Engineer: The target is Centromere protein S from Galdieria, with the sequence MADPPSQETDHLIEAFRYTVAKLFFQQAQKDNLQVDNKAIFVLSELLLGYIEILTTDLEAFCRHGKRTTITADDVLLCCRRNESLKEKMERFLRTVNPPPPPHSFSGKKGKNNCKSV

The starting minibinder is PKIVLSFSVEEVQAVVERVRRSKDPNESVELIVEFLQELSKGNNPPEKRSVKAIFVRVLDALLELIVRRLSKKHGKLLRQLIYDLLENVDGDRE

Analyst: Every structure and every change in binding here is a computational prediction, not a measurement.

Engineer: Does editing the binder from F to Q at position 55, L to A at 63 and K to R at 76 damage the interface?

Analyst: Yes, predicted binding suffers badly, and no reliable complex emerges. In the binder's third helix, F55 lies against target F24, L43, L46 and L47, and L63 against M89 and F92. Loop residue K76 only grazes target E59. Losing hydrophobic bulk is a plausible cause, though the edits aren't separated. The starting sequence remains the working design.

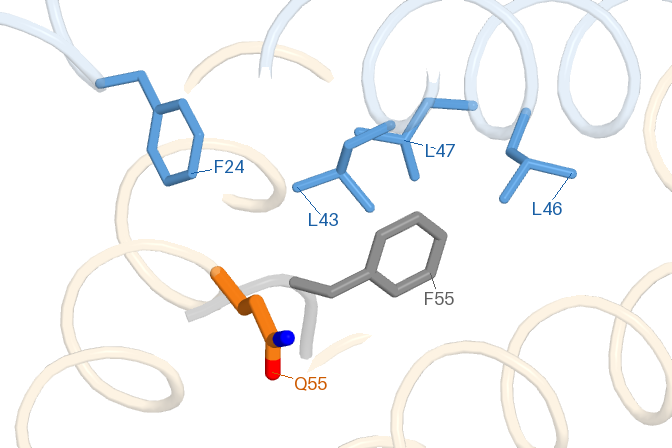
F to Q at binder position 55 near target F24, L43, L46 and L47, with the old side chain gray, the new one orange and target residues blue. Each close-up shows one of several predicted models, with close polar atoms joined by dashes; only those that persist from model to model count as bonds in the text.

Engineer: Is P to N at position 25 expected to raise or lower affinity?

Analyst: It's expected to lower it. P25, in the second helix, rests on target I53, L54 and D57. Asparagine trades that packing for hydrogen bonds with target D57 and C78, which apparently don't make up for the nonpolar ring.

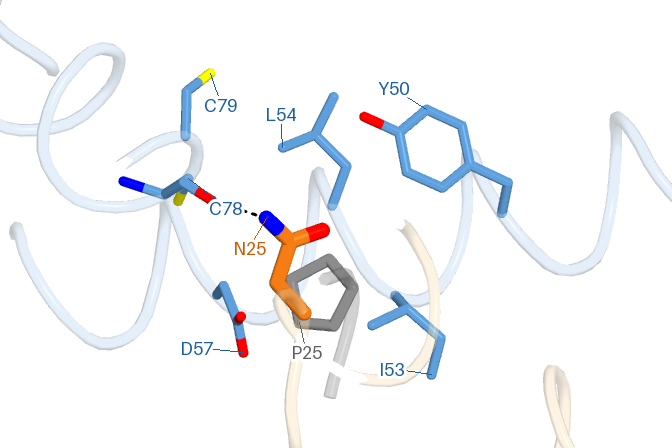
P to N at position 25, with target I53, L54, D57 and C78.

Engineer: Is the variant with V to I at position 16 a better binder than the working design?

Analyst: Yes, far better by prediction, and it becomes the working design. In the first helix, V16 touches target E45 and L46, while isoleucine keeps only E45, so local contacts don't explain the gain. The extra carbon may adjust how the binder sits: its I3 gains a backbone hydrogen bond with target D36, and its F35 reaches target V42.

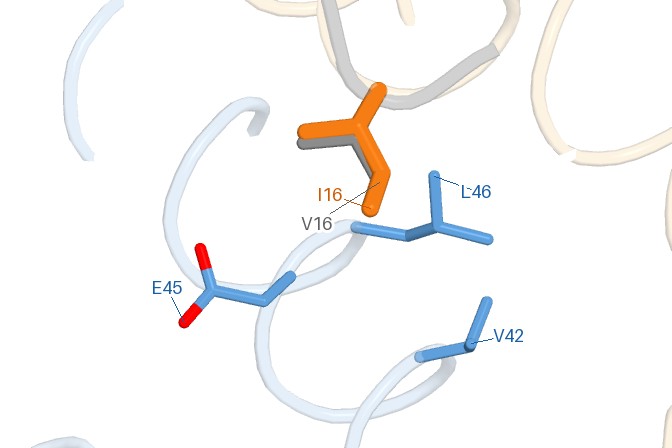
V to I at position 16, with target V42, E45 and L46.

Engineer: Does L to K at position 5 harm the interface?

Analyst: Yes, predicted binding falls sharply, with no dependable pose. L5, in the opening loop, only brushes target D36, K38, A39 and V42. Such light contact hardly explains the loss, but a positive charge may be unwelcome near target K38 and those nonpolar residues.

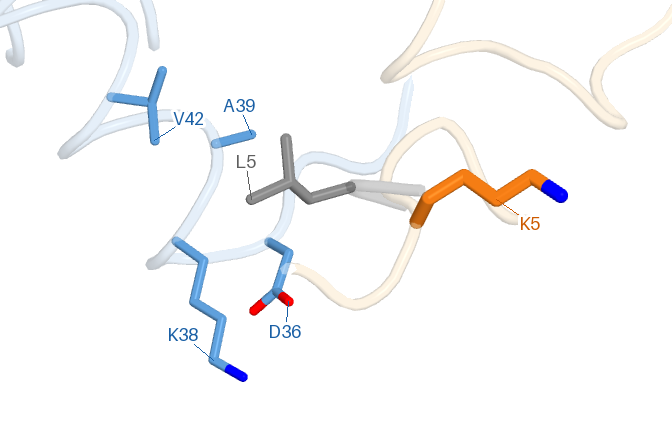
L to K at position 5, with target D36, K38, A39 and V42.

Engineer: Which way should affinity move with I to L at position 3, L to V at 59, V to E at 67 and L to H at 77?

Analyst: It's expected to drop steeply, and the binder can't be placed with confidence. Its loop residues I3 and L77 normally pack against target V35 and target T55, L58 and E59, respectively. In the third helix, L59 meets target L47 and Y50, and V67 meets F92, L93 and V96. A charge in that last, oily patch is one suspect.

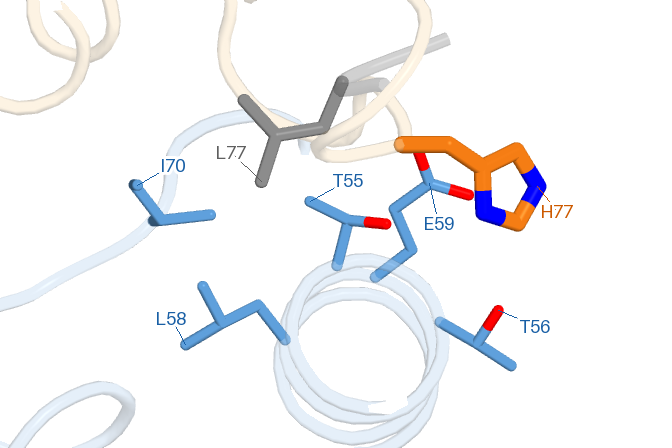
L to H at position 77, laid onto the earlier design's pose, with target T55, L58, E59 and I70.

Engineer: Do N to Q at position 26, V to I at 67 and E to Q at 94 make a better binder?

Analyst: No, it's predicted to be on par, so the working design stays. In the second helix, Q26 still touches target R81 but loses asparagine's hydrogen bonds to the target backbone. I67 exchanges target V96 for V75 and M89. Position 94, at the binder's tail, has no lasting contact either way.

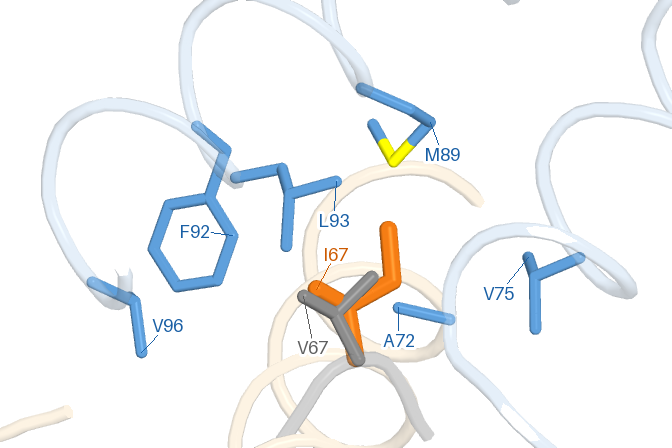
V to I at position 67, with target V75, M89, F92, L93 and V96.

Engineer: Is the interface damaged by I to F at position 3, V to A at 12 and F to G at 55?

Analyst: Yes, modelled binding suffers greatly. F3 keeps its backbone bond to target Q34 but loses V35 and D36. A12, in the first helix, still touches target V42. G55 scarcely reaches target F24 and leaves L43 and L47. Removing that ring probably hollows out the interface, although no variant tests it alone.

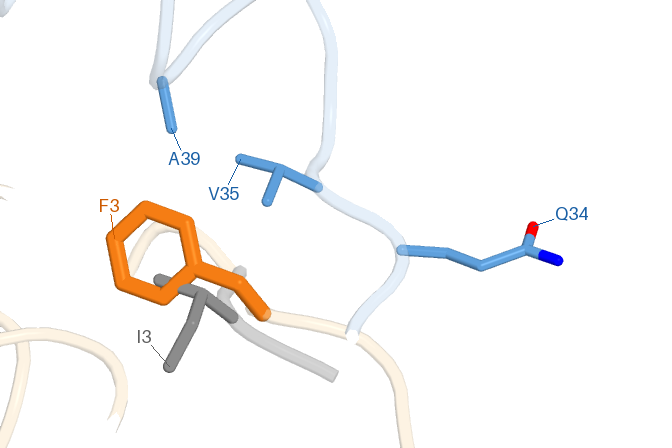
I to F at position 3, with target Q34, V35 and A39.

Engineer: Would I to L at position 54 enhance or reduce affinity?

Analyst: It's expected to reduce it greatly. I54, in the third helix, lies against target Q27 and A28. Leucine keeps both and adds F24, so the contacts don't account for the loss. The two side chains branch at different carbons, and that shape may matter here.

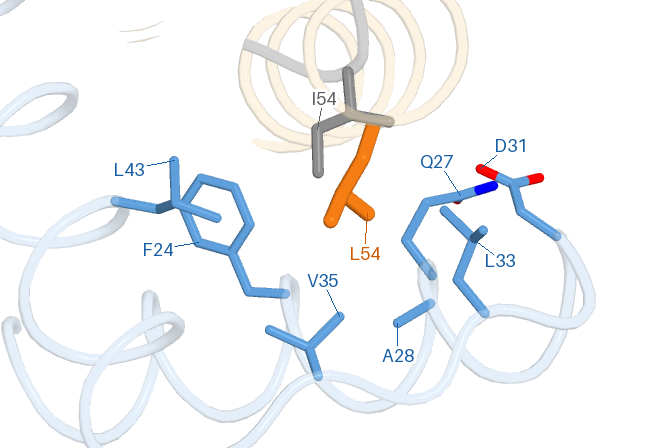
I to L at position 54, with target F24, Q27 and A28.

Engineer: Does V to I at position 67, by itself, improve on the working design?

Analyst: No, they're predicted to bind about equally, and the edit isn't kept. Isoleucine holds target F92 and picks up V75 and M89 in place of L93 and V96. This hydrophobic patch seems to accept either side chain.

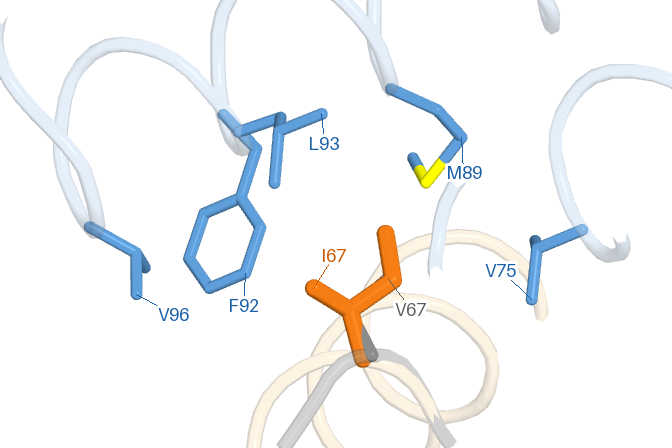
V to I at position 67, with target V75, M89, F92, L93 and V96.

Engineer: Does the interface suffer with V to Y at position 15, I to V at 16, L to F at 63 and L to F at 85?

Analyst: Yes, predicted binding suffers heavily. Y15, in the first helix, leans on target L46, and F63 spreads onto target Y50, L54, C79 and L85. In the fourth helix, F85 keeps target F16 but swaps T19 for V20. The rings may shift the binder, whose opening loop loses backbone bonds to the target. Valine at 16 also undoes the earlier favorable edit.

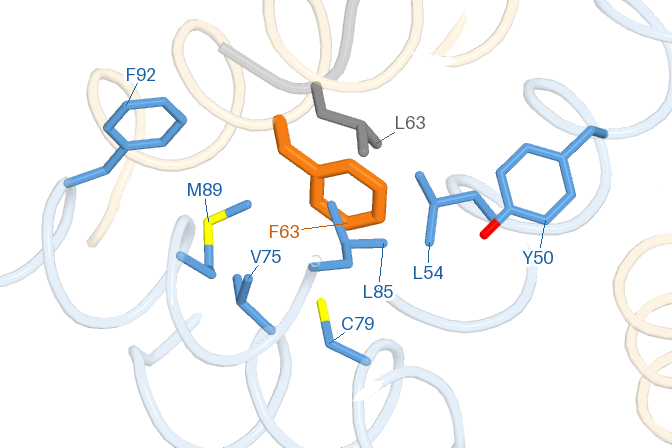
L to F at position 63, with target Y50, L54, C79, L85 and M89.

Engineer: What is expected for affinity with N to Y at position 26, I to F at 32 and H to T at 74?

Analyst: A large predicted reduction, without a trustworthy pose. N26 normally hydrogen-bonds to the backbone of target C78 and R81. I32, also in the second helix, touches target L46, and loop residue H74 sits against target E59, C62 and T69. The new rings may be too bulky, but individual effects are unresolved.

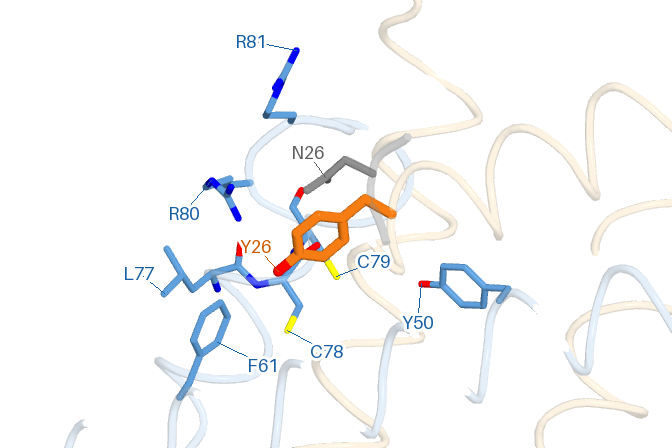
N to Y at position 26, laid onto the earlier design's pose, with target C78, C79, R80 and R81.

Engineer: Is a variant with N to D at position 26, I to S at 32 and V to N at 89 the better binder?

Analyst: No, it's predicted to be far poorer, and its placement is uncertain. Aspartate lacks the amide that N26 offers the target backbone. Serine and asparagine put polar groups where I32 covers target L46 and where V89, in the fourth helix, covers target T19, K22 and L23. Any of these could contribute.

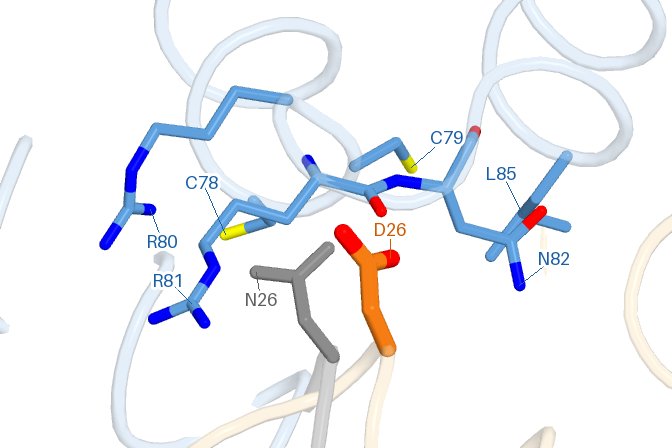
N to D at position 26, laid onto the earlier design's pose, with target C78, R81 and N82.

Engineer: Do E to D at position 27, V to I at 67, H to K at 74 and L to I at 85 hurt the interface?

Analyst: No, binding likely benefits, and all of them enter the working design. In the second helix, E27 has no stable partner, whereas the shorter aspartate forms a salt bridge with target R81. I67 reaches target V75 and M89, K74 retains only a faint touch on target T69, and I85 keeps target F16 but loses T19. Since I67 alone is neutral, the salt bridge is an attractive explanation, though it isn't isolated.

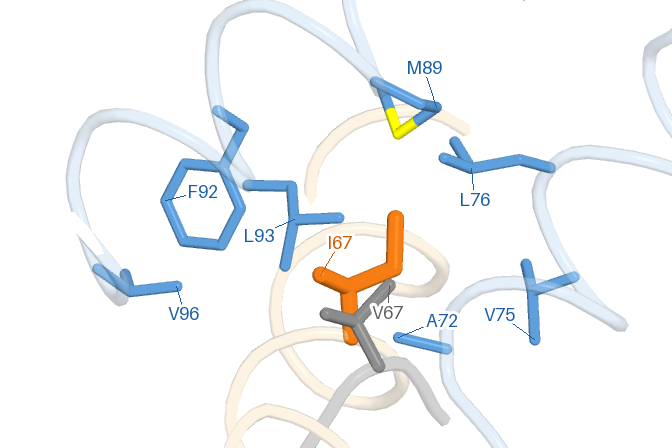
V to I at position 67, with target V75, M89, F92 and L93.

Engineer: Should L to W at position 59 strengthen or weaken affinity?

Analyst: It's expected to weaken it. L59 now touches target Y50, and tryptophan adds L47. However, binder P25 and S28 both lose target Y50, suggesting that the large ring disturbs neighboring packing.

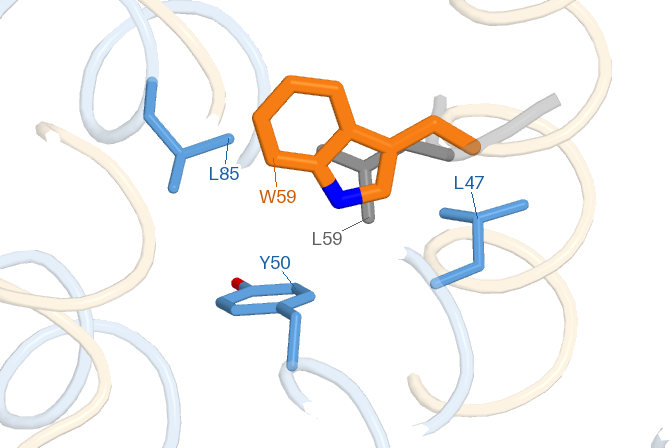
L to W at position 59, with target L47, Y50 and L85.

Engineer: Do N to Q at position 26, I to L at 82 and L to I at 86 outdo the working design?

Analyst: Yes, this is predicted to be the better binder, and it becomes the working design. Q26 gives up bonds to the target backbone but packs against target R81 and N82, hydrogen-bonding to the latter. In the fourth helix, L82 keeps target L12 and F16, while I86 moves from target T19 to A15 and F16. Better coverage of that nonpolar surface may help. Q26 also appears in an earlier neutral variant, so the credit stays with the combination.

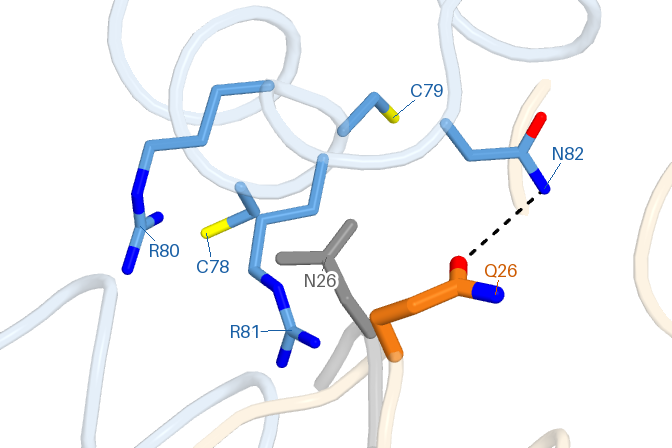
N to Q at position 26, with target C78, R81 and N82.

Engineer: Does P to G at position 25 damage the interface?

Analyst: Yes, predicted binding suffers severely. Proline fits against target Y50, I53, L54 and D57, whereas glycine barely reaches I53 and D57. Binder D24 also loses its salt bridge with target R81, and binder Q26 its bond to target N82. Together with the asparagine result, this suggests that proline supplies both packing and rigidity.

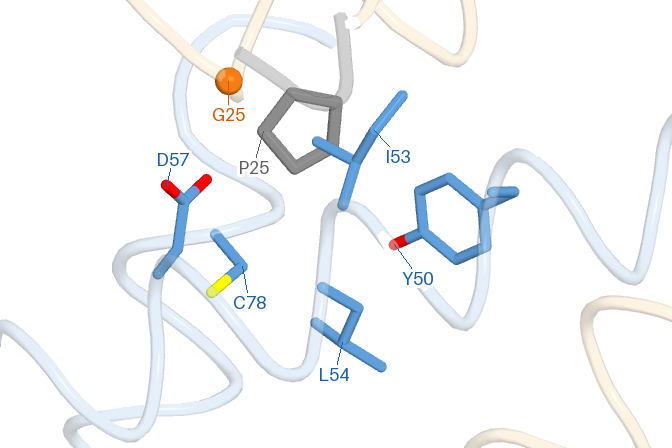
P to G at position 25, with target Y50, I53, L54 and D57.

Engineer: Is affinity expected to rise or fall with L to Q at position 36, F to R at 55, R to K at 57 and L to M at 78?

Analyst: It's expected to fall a long way, and no convincing complex forms. L36, in the second helix, normally shares target L43 and L46 with binder F55. R57, in the third, pairs with target D31, and L78, in the fourth, lies on target T55, E59 and I70. Polar and charged groups on the leucine patch seem likelier culprits than the two conservative edits.

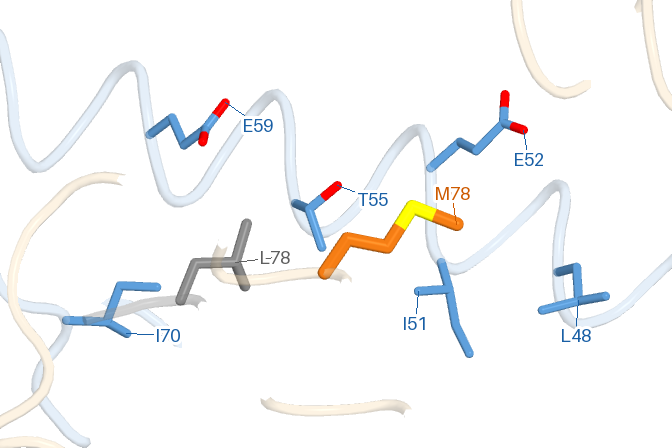
L to M at position 78, laid onto the earlier design's pose, with target T55, E59 and I70.

Engineer: Is the variant with V to Q at position 56 a better binder?

Analyst: No, it's predicted to be poorer. Neither side chain makes lasting target contact from this third-helix position, so the effect is presumably indirect. Nearby, binder F55 loses target L43 and L46, and binder L59 loses target L47.

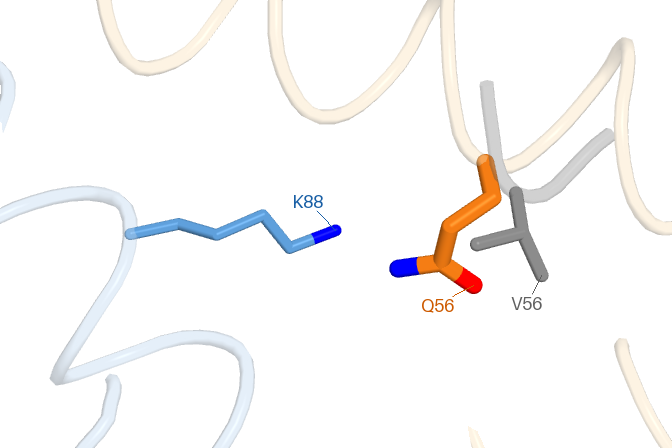
V to Q at position 56, with target K88.

Engineer: Which design is best overall?

Analyst: The working design, with I16, Q26, D27, I67, K74, L82, I85 and I86. Its modelled interface is confident, and it's predicted to bind far better than the start. Its sequence is PKIVLSFSVEEVQAVIERVRRSKDPQDSVELIVEFLQELSKGNNPPEKRSVKAIFVRVLDALLELIIRRLSKKKGKLLRQLLYDIIENVDGDRE

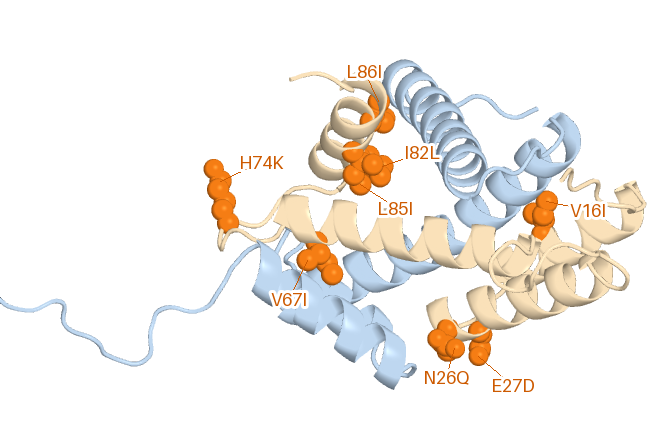
The final complex, with the target pale blue, the binder pale orange and side chains that differ from the start as orange spheres.

Engineer: What does this target want from a binder?

Analyst: The predictions favor closely fitted hydrophobic side chains. Binder F55, L36 and L59 cover the target patch around L43, L46 and L47. Binder L63 and I67 meet the region around target M89, with valine also acceptable at 67, and aliphatic residues at 82, 85 and 86 cover target F16. Single edits support isoleucine at 16 and 54, leucine at 5 and 59, proline at 25 and valine at 56.

Around that packing, the favored design pairs binder D24 and D27 with target R81, binder Q26 with target N82, and binder R57 with target D31, while its opening loop bonds to the backbone of target Q34.

The predictions argue against removing proline 25, placing lysine at 5 or tryptophan at 59, and treating leucine and isoleucine as interchangeable. With less certainty, because those edits come in groups, they also disfavor added aromatic bulk and polar or tiny side chains on the hydrophobic patches, especially at position 55.